The target is a KTSC domain-containing protein from Bacteroidota.

Target sequence: MKNLLFILLFPLLSCQGQDCSKLPATFQSYDQAVELVRSSEFKIDETVNTSKSSWIRGAEYYSCDGITGFFILTTDKQDYIYRDMPVEIWDGFKNADSFGSYYNSHIKGKWLMEL

Starting antibody Fv, with heavy (H:) and light (L:) chains each numbered sequentially: VH: EVQLQQSGPELVQPGASVKISCKTSGYSFSIGTMHWVKQSHGKSLEWIGGIRVYFDEASYKQSFKDKATLTVDKSSSTAYMELNSLTSEDSAVYYCATKKLRYWGQGTLVTVSA VL: DILLTQSPAILSVSPGERVSFSCRASQSVNRYLHWFQQRINGSPRLLIEYANKLKSGIPSRFSGSGSGTDFTLTINSVESEDIADYYCQQGLDRPYTFGSGTKLEIK

In silico complex, binder last:
């Protein structure tokens, strides 16, 4: 059996033509990443009301495949962007009694985007 | 170029139903959300609801939950809104809009006459 | 529902004047506040996103400021083509809501 035939018969499939599939694999800056993510179309595009939080001023989640995605956390000082965050972690965050406690326990120190 | 082309004006009797179409082109319809907005004459804009096309999942402002039905036809890249049990208070221009309200249709005038 | 209160209802100014539009939210929307222009017989047109980010293709005489509950749209030198209704919109919480609008008139 020739391995070449199996390779040729199983093309790698991605979400070709989806707006979010055109995002670069790496970003030149955190500001560019936030701008490009916010301006792209995603399968999941959600924002949660964080007005009950003492320090979280915004929280957004964007997933191209519905499995992992970008998380944008807004504070008084800046936006922080995370990547490859599981949708289950986002679901937990948006339903948390305390957004700050959930962030510290489940998100902090994980998935922060590296340039 | 993103384009949203809505169906033409409707003049209807009280109690009837109407179905407005919004045909799209120039973007990935299947992964976006289509929003619908009402504007009564001389009044502000009012969000009716939105449909997440990929999931075929609609959500509505409470006051429109029993009034409007949002659907999509993915094969024709067309979104629809049906309004039922029309009254004179439903007379308005209705818009479709997508990509976080960046792109809007031209509007569809619905007039409900006595 | 988050109520957006726009004031005044009507602004009447001469060409070249600086004008400001006010929008107040009934609860914090942080910076998820957007501004739209609607000319007579036209569809709404997005001007400003996220309180202060000017949309590509919008003239630089338009600017936005504010966060939380108090927001301002400014035209630093009004032109005749700016005759329109202006609406703020919050995109933070469902249902999305619009302000009642401010009509800009040119004397």
């Amino acid at each position: 059996m020739k391995n070449l035939l199996f390779i040729l018969l199983f093309p790698l499939l991605s979400c070709q033509g989806q707006d979010c599939s055109k995002l670069p694999a790496t970003f030149q800056s955190y500001d560019q990443a936030v701008e490009l993510v916010r301006s792209s179309e995603f399968k999941i595009d959600e924002t949660v009301n964080t007005s009950k939080s003492s320090w979280i001023r915004g929280a957004e989640y964007y997933s191209c495949d519905g499995i992992t995605g970008f998380f944008i956390l807004t504070t008084d000082k800046q936006d922080y962007i995370y990547r490859d965050m599981p949708v289950e972690i986002w679901d937990g965050f948006k339903n948390a009694d305390s957004f700050g406690s959930y962030y510290n326990s489940h998100i902090k120190g994980k998935w922060l985007m590296e340039l | 170029e993103v384009q949203l082309q809505q169906s033409g004006p409707e003049l209807v009797q009280p109690g009837a139903s109407v179905k407005i179409s919004c045909k799209t082109s120039g973007y990935s319809f299947s992964i976006g959300t289509m929003h619908w907005v009402k504007q009564s004459h001389g009044k502000s804009l009012e969000w009716i609801g939105g449909i997440r096309v990929y999931f075929d999942e609609a959500s509505y402002k409470q006051s429109f939950k029993d009034k409007a039905t949002l659907t999509v036809d993915k094969s024709s890249s067309t979104a629809y809104m049906e309004l039922n049990s029309l009254t004179s208070e439903d007379s308005a221009v209705y818009y479709c809009a997508t990509k976080k309200l960046r792109y809007w249709g031209q509007g569809t005038l619905v007039t409900v006459s006595a | 529902d988050i109520l957006l209160t726009q004031s005044p209802a009507i602004l009447s100014v001469s060409p070249g004047e600086r004008v400001s539009f006010s929008c107040r939210a009934s609860q914090s929307v942080n910076r998820y506040l957007h501004w739209f222009q609607q000319r007579i017989n036209g569809s709404p047109r997005l001007l400003i996103e996220y309180a202060n980010k000017l949309k590509s293709g919008i003239p630089s005489r338009f600017s936005g400021s504010g966060s939380g509950t108090d927001f301002t749209l400014t035209i630093n030198s009004v032109e005749s083509e700016d005759i329109a209704d202006y609406y703020c919109q919050q995109g933070l919480d469902r249902p999305y809501t619009f302000g009642s609008g401010t009509k800009l008139e040119i004397k």

Every structure and binding effect described here was predicted by computation, not measured.

## Variant 1

We begin with two mutations: R to G at position H:52, in CDR-H2, and S to Y at position L:28, in CDR-L1. The starting design had no reliable pose, so neither old residue had known contacts. The variant's predicted binding underperformed the start. Its pose was also uncertain, leaving the drop unexplained.

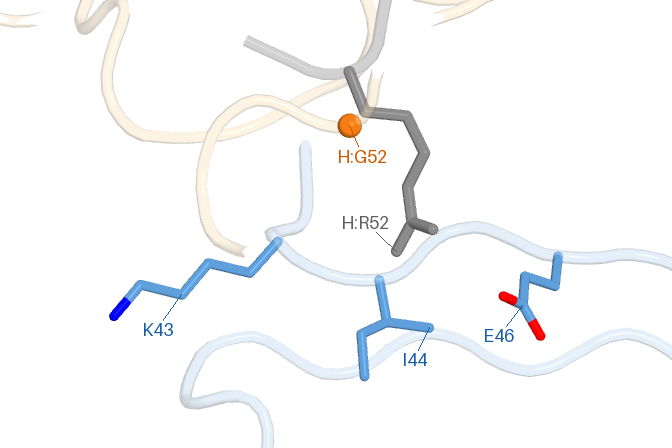
R to G at H:52 near target K43, I44 and E46, with the old side chain gray, the new one orange and target residues blue. The close-ups each come from a single predicted structure, whose polar contacts are dashed; a bond that most other predictions lack is treated as absent in the text.

## Variant 2

Next came D to Y at position L:93, in CDR-L3, again with no contacts to go on. Predicted affinity was reduced. An aromatic ring had replaced a charge, but without a settled pose we cannot say why that hurt.

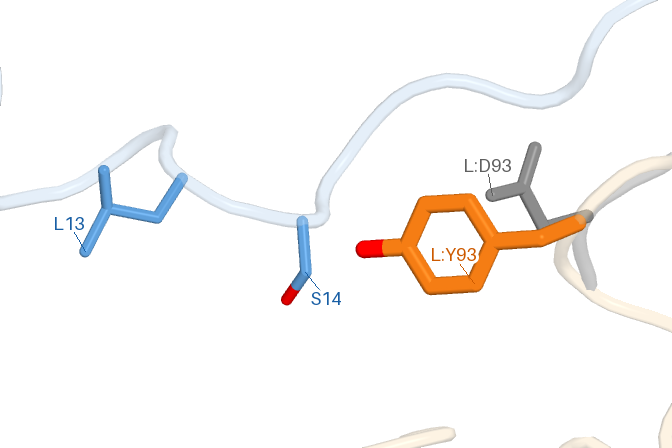
D to Y at L:93 near target L13 and S14, with the old binder laid onto the new pose.

## Variant 3

This variant changed G to H at position H:32, in CDR-H1, whose partners were likewise unknown. The complex was likely looser than with the starting design. The pose stayed unresolved, though replacing glycine can crowd or constrain a loop.

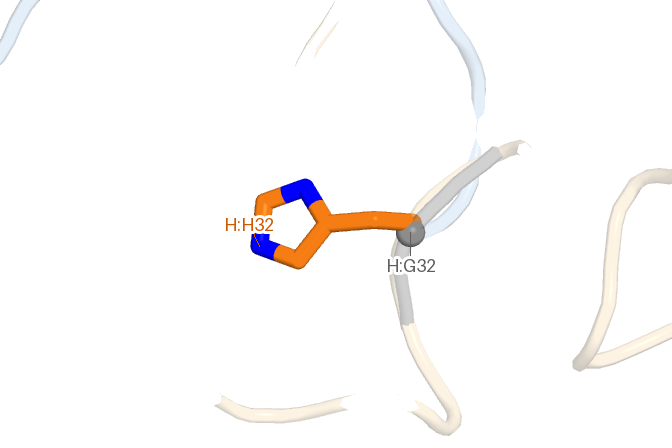
G to H at H:32, with the old binder laid onto the new pose and no target residue close enough to draw.

## Variant 4

Also in CDR-H1 was M to I at position H:34, another residue with no assignable contacts. This variant was expected to bind far more tightly, and it became the best design so far.

A credible pose now emerged, yet H:I34 made no consistent contact with the target. This position usually points into the antibody domain, so the stiffer, branched isoleucine may have helped by supporting the binding loops.

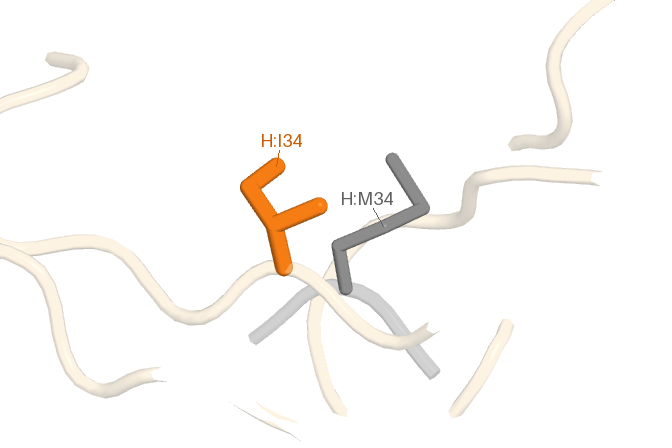
M to I at H:34, with no target residue close enough to draw.

## Variant 5

With H:I34 in place, we turn to Y to F at position L:32, in CDR-L1. The tyrosine lay against target strand residues T47, G58 and E60 and hydrogen-bonded to E60. The mutation sharply weakened predicted affinity.

Phenylalanine kept all that packing but lost the hydrogen bond. The two differ only by a hydroxyl, so its bond to the carboxylate was probably important.

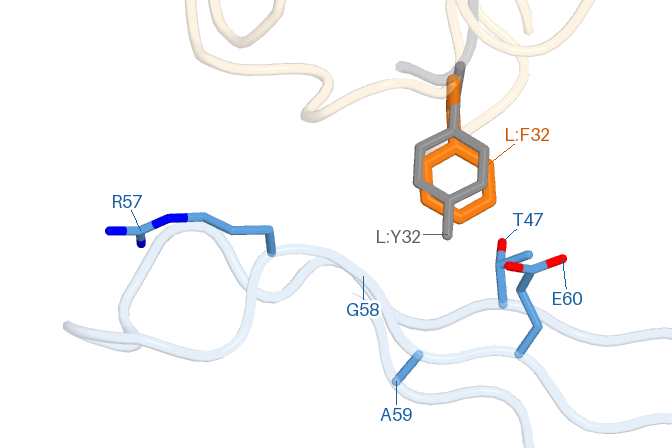
Y to F at L:32, with target T47, G58 and E60.

## Variant 6

Here the mutation was R to N at position H:52, where arginine formed a salt bridge with target E46. Predicted binding fell far below that of the best design so far.

The pose shifted: asparagine touched target D19 and hydrogen-bonded to it and to the S39 backbone, while L:Y32 came off target T47. Like glycine earlier, asparagine lacked the reach and charge that may have oriented the binder.

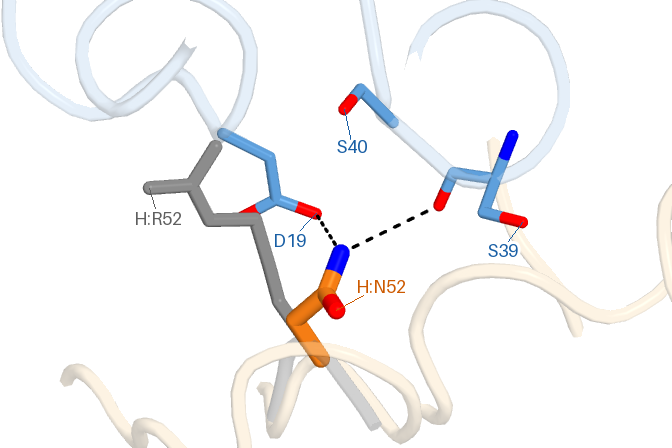
R to N at H:52 near target D19, S39 and S40, with the old binder laid onto the new pose.

## Variant 7

D to Y at position L:93 returned, now alongside H:I34. The aspartate rested against target loop residue N49 and hydrogen-bonded to it. Predicted affinity was greatly reduced, and the pose became unreliable. A small polar group probably suited this loop better than a bulky ring.

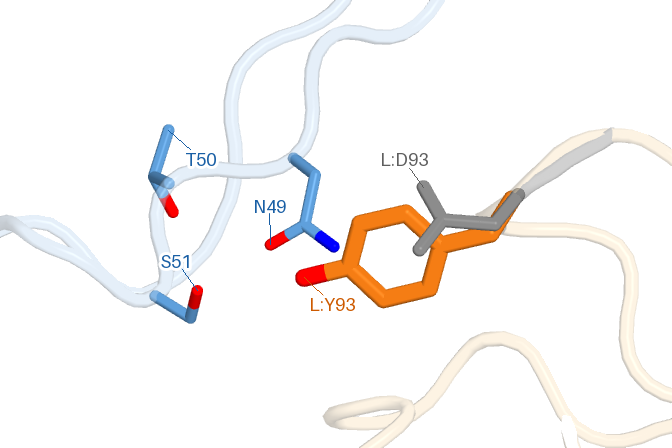
D to Y at L:93 near target N49, T50 and S51, with the variant laid onto the earlier design's pose.

## Variant 8

Two CDR-H1 mutations came together: Y to F at position H:27 and G to V at position H:32. The tyrosine packed against target E41, which the glycine only grazed. The complex was likely much looser than with the best design so far.

No dependable pose remained. Valine may have crowded the loop, but this pair alone could not separate the two effects.

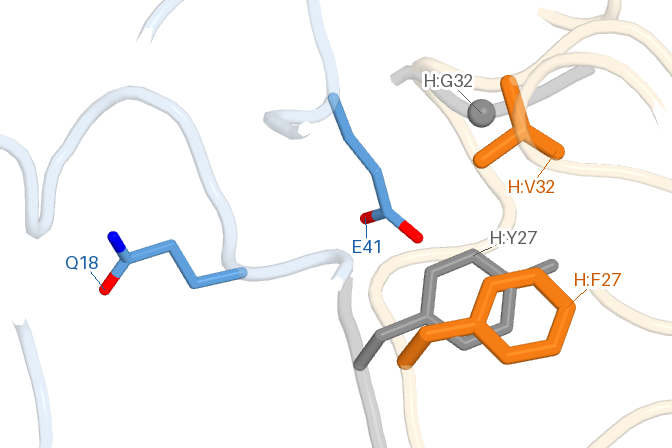
Y to F at H:27 and G to V at H:32, with target Q18 and E41.

## Variant 9

In CDR-L1 we have N to Q at position L:30. The asparagine leaned on target R57 and hydrogen-bonded to its backbone. The variant was expected to bind more tightly, and the mutation was carried forward.

Glutamine kept that backbone bond and also reached target T50, packing there and bonding to both its backbone and side chain. L:R31 settled against target T74 too. One extra methylene apparently let the amide bridge a strand and a loop.

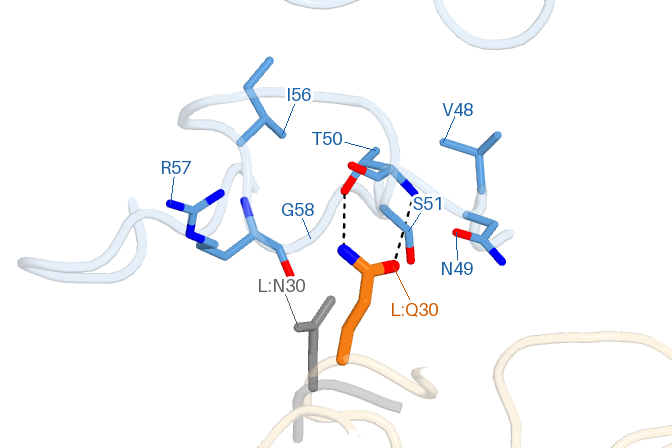
N to Q at L:30, with target N49, T50 and R57.

## Variant 10

Moving to CDR-H3, the mutation was R to E at position H:102, which sat against target helix residue S39. This weakened predicted affinity by a wide margin.

Glutamate scarcely reached S39, and H:K100 lost both its salt bridge with target D45 and its packing on Y62. The new negative charge may have diverted that lysine or been repelled by the target's acidic residues.

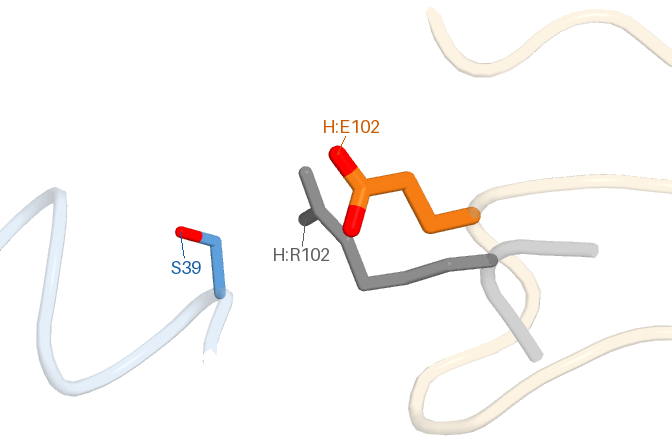
R to E at H:102, with target S39.

## Variant 11

This variant paired K to S at position H:99, in CDR-H3, with Y to W at position L:96, in CDR-L3. The lysine touched target E41 and D45, formed a salt bridge with D45 and hydrogen-bonded to the R38 and S40 backbones. The tyrosine had no lasting target contact. Predicted binding outperformed the best design so far, and both mutations were kept.

Serine hydrogen-bonded to target E41, H:S28 gained packing on E41, and the tryptophan stayed clear of the target. Serine may have relieved crowding, or tryptophan may have firmed up the pairing of the chains; neither was tested alone.

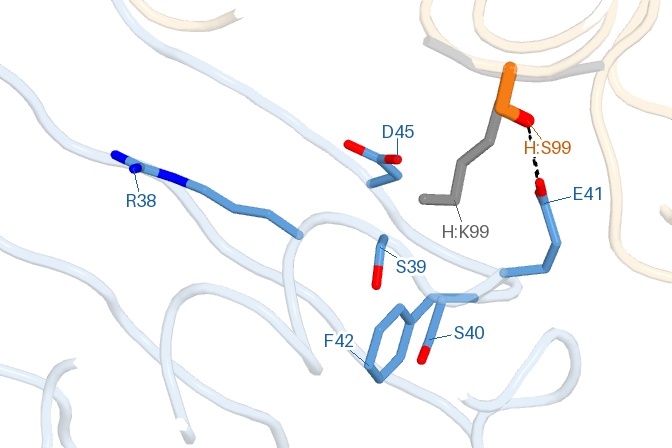
K to S at H:99, with target R38, S40, E41 and D45.

## Variant 12

Next were K to Q at position H:100, in CDR-H3, and Y to D at position L:50, in CDR-L2. The lysine formed a salt bridge with target D45, packed on Y62 and hydrogen-bonded to Y62 and the R38 backbone. The tyrosine lay against target R38.

Predicted affinity dropped steeply, and the pose could no longer be trusted. Losing the lysine's charge, the tyrosine's broad face or both could have been responsible.

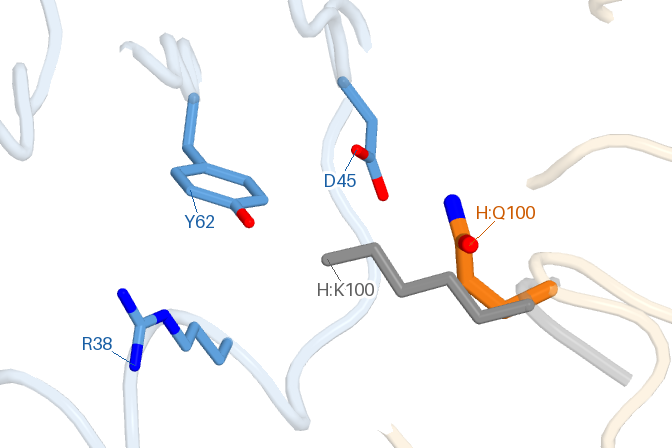
K to Q at H:100, with target R38, D45 and Y62.

## Variant 13

We return to CDR-H3 with R to T at position H:102. The arginine now hydrogen-bonded to the target R38 backbone as well as touching S39. The complex was likely about as tight as before, and the best design so far stayed.

Threonine merely brushed target Q16. Arginine's contacts thus seemed dispensable, suggesting that glutamate's negative charge had caused the earlier loss.

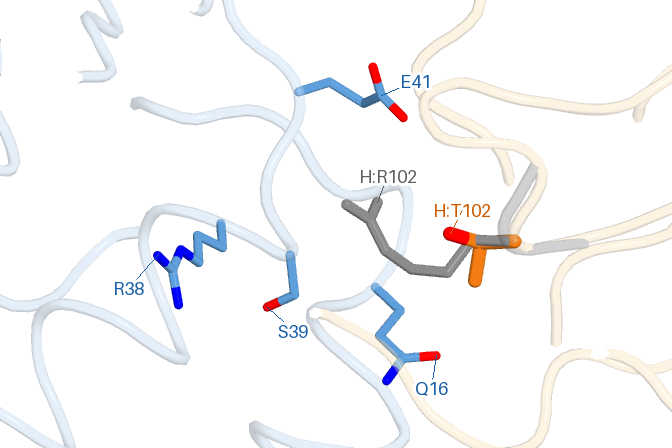
R to T at H:102, with target Q16, R38 and S39.

## Variant 14

In CDR-H2 came Y to W at position H:54, whose ring rested on target K43. The variant was expected to bind about as well as the best design so far, and was not adopted. Tryptophan made the same contact, so either ring could apparently cover the lysine's long side chain.

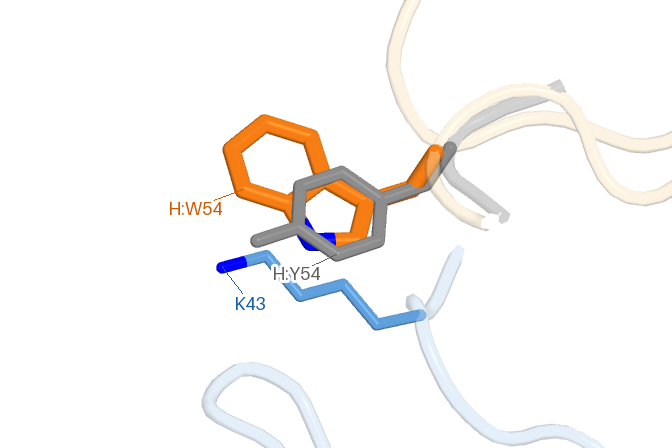
Y to W at H:54, with target K43.

## Variant 15

This pair was G to S at position H:26, in CDR-H1, and L to N at position L:92, in CDR-L3. The glycine skimmed target Q18, and the leucine packed against target N49. Together the mutations greatly weakened predicted affinity.

Serine had no stable contact, asparagine hardly reached N49, and L:Q30 lost its packing and backbone bond at target T50. Leucine may have held that target loop in place, although the serine could share the blame.

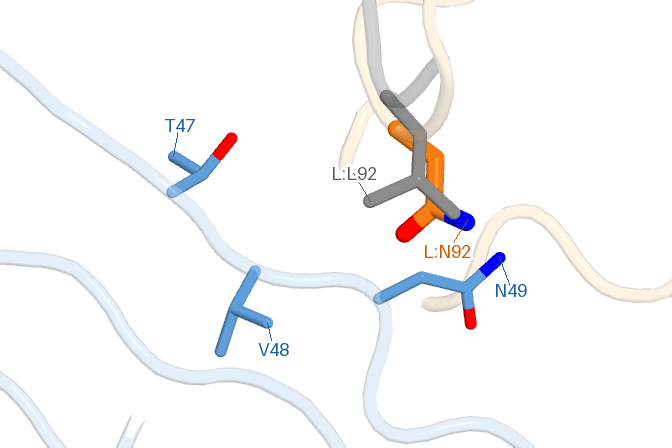
L to N at L:92, with target T47, V48 and N49.

## Variant 16

Now Y to F at position H:27 came alone. The tyrosine packed against target E41 and hydrogen-bonded to it. Predicted binding paralleled the best design so far, which was retained.

Phenylalanine kept only the packing, so this hydroxyl seemed optional. That points toward H:V32 as the problem in variant 8, though the background had since changed.

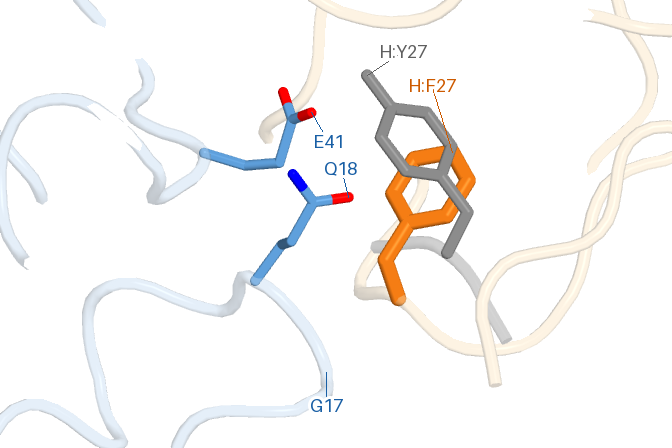
Y to F at H:27, with target G17, Q18 and E41.

## Variant 17

Here Y to W at position H:103, in CDR-H3, accompanied Y to I at position L:32. H:Y103 only grazed target Q18. L:Y32 covered target T47, G58 and E60 and hydrogen-bonded to E60 and the A59 backbone. Predicted affinity was reduced.

Tryptophan made no regular contact, and isoleucine just brushed T47. Packing was also lost between H:K100 and target Y62, L:Q30 and T50, and L:R31 and T74. Removing L:Y32 was the likelier cause, though the contacts do not explain why this drop was milder than with phenylalanine.

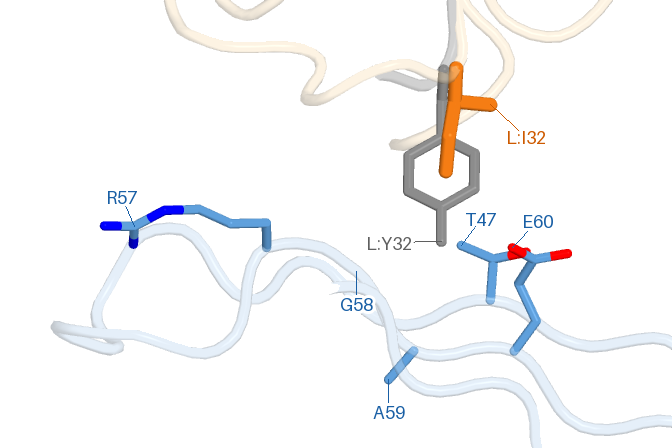
Y to I at L:32, with target T47, G58, A59 and E60.

## The overall best

Variant 11 finished best, carrying H:I34, H:S99, L:Q30 and L:W96. It had a confidently modelled interface and far stronger predicted binding than the start.

Final sequence: VH: EVQLQQSGPELVQPGASVKISCKTSGYSFSIGTIHWVKQSHGKSLEWIGGIRVYFDEASYKQSFKDKATLTVDKSSSTAYMELNSLTSEDSAVYYCATSKLRYWGQGTLVTVSA VL: DILLTQSPAILSVSPGERVSFSCRASQSVQRYLHWFQQRINGSPRLLIEYANKLKSGIPSRFSGSGSGTDFTLTINSVESEDIADYYCQQGLDRPWTFGSGTKLEIK

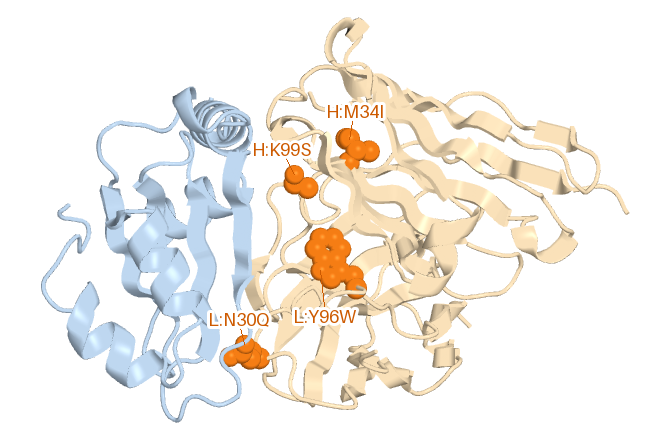
The final complex, with the target pale blue, the binder pale orange and side chains that differ from the start as orange spheres.

## What this target wants

On the light chain, the predictions favored tyrosine at L:32, with its hydroxyl on target E60, and glutamine at L:30, spanning T50 and R57. Beside target N49 they favored aspartate at L:93 and, less certainly, leucine at L:92.

On the heavy chain, they favored isoleucine at H:34, probably as internal support, and a small polar serine at H:99 facing target E41, tested only with L:W96. Lysine at H:100 on target D45 and Y62, and tyrosine at L:50 on R38, looked worth keeping, though they were only changed together. Arginine was preferred at H:52, although its E46 salt bridge was not among the final contacts. Either aromatic ring tried served at H:27, against target E41, and at H:54, against K43.

The predictions argued against negative charge at H:102, a bulky ring at L:93, losing the hydroxyl at L:32 and, more tentatively, anything larger than glycine at H:32.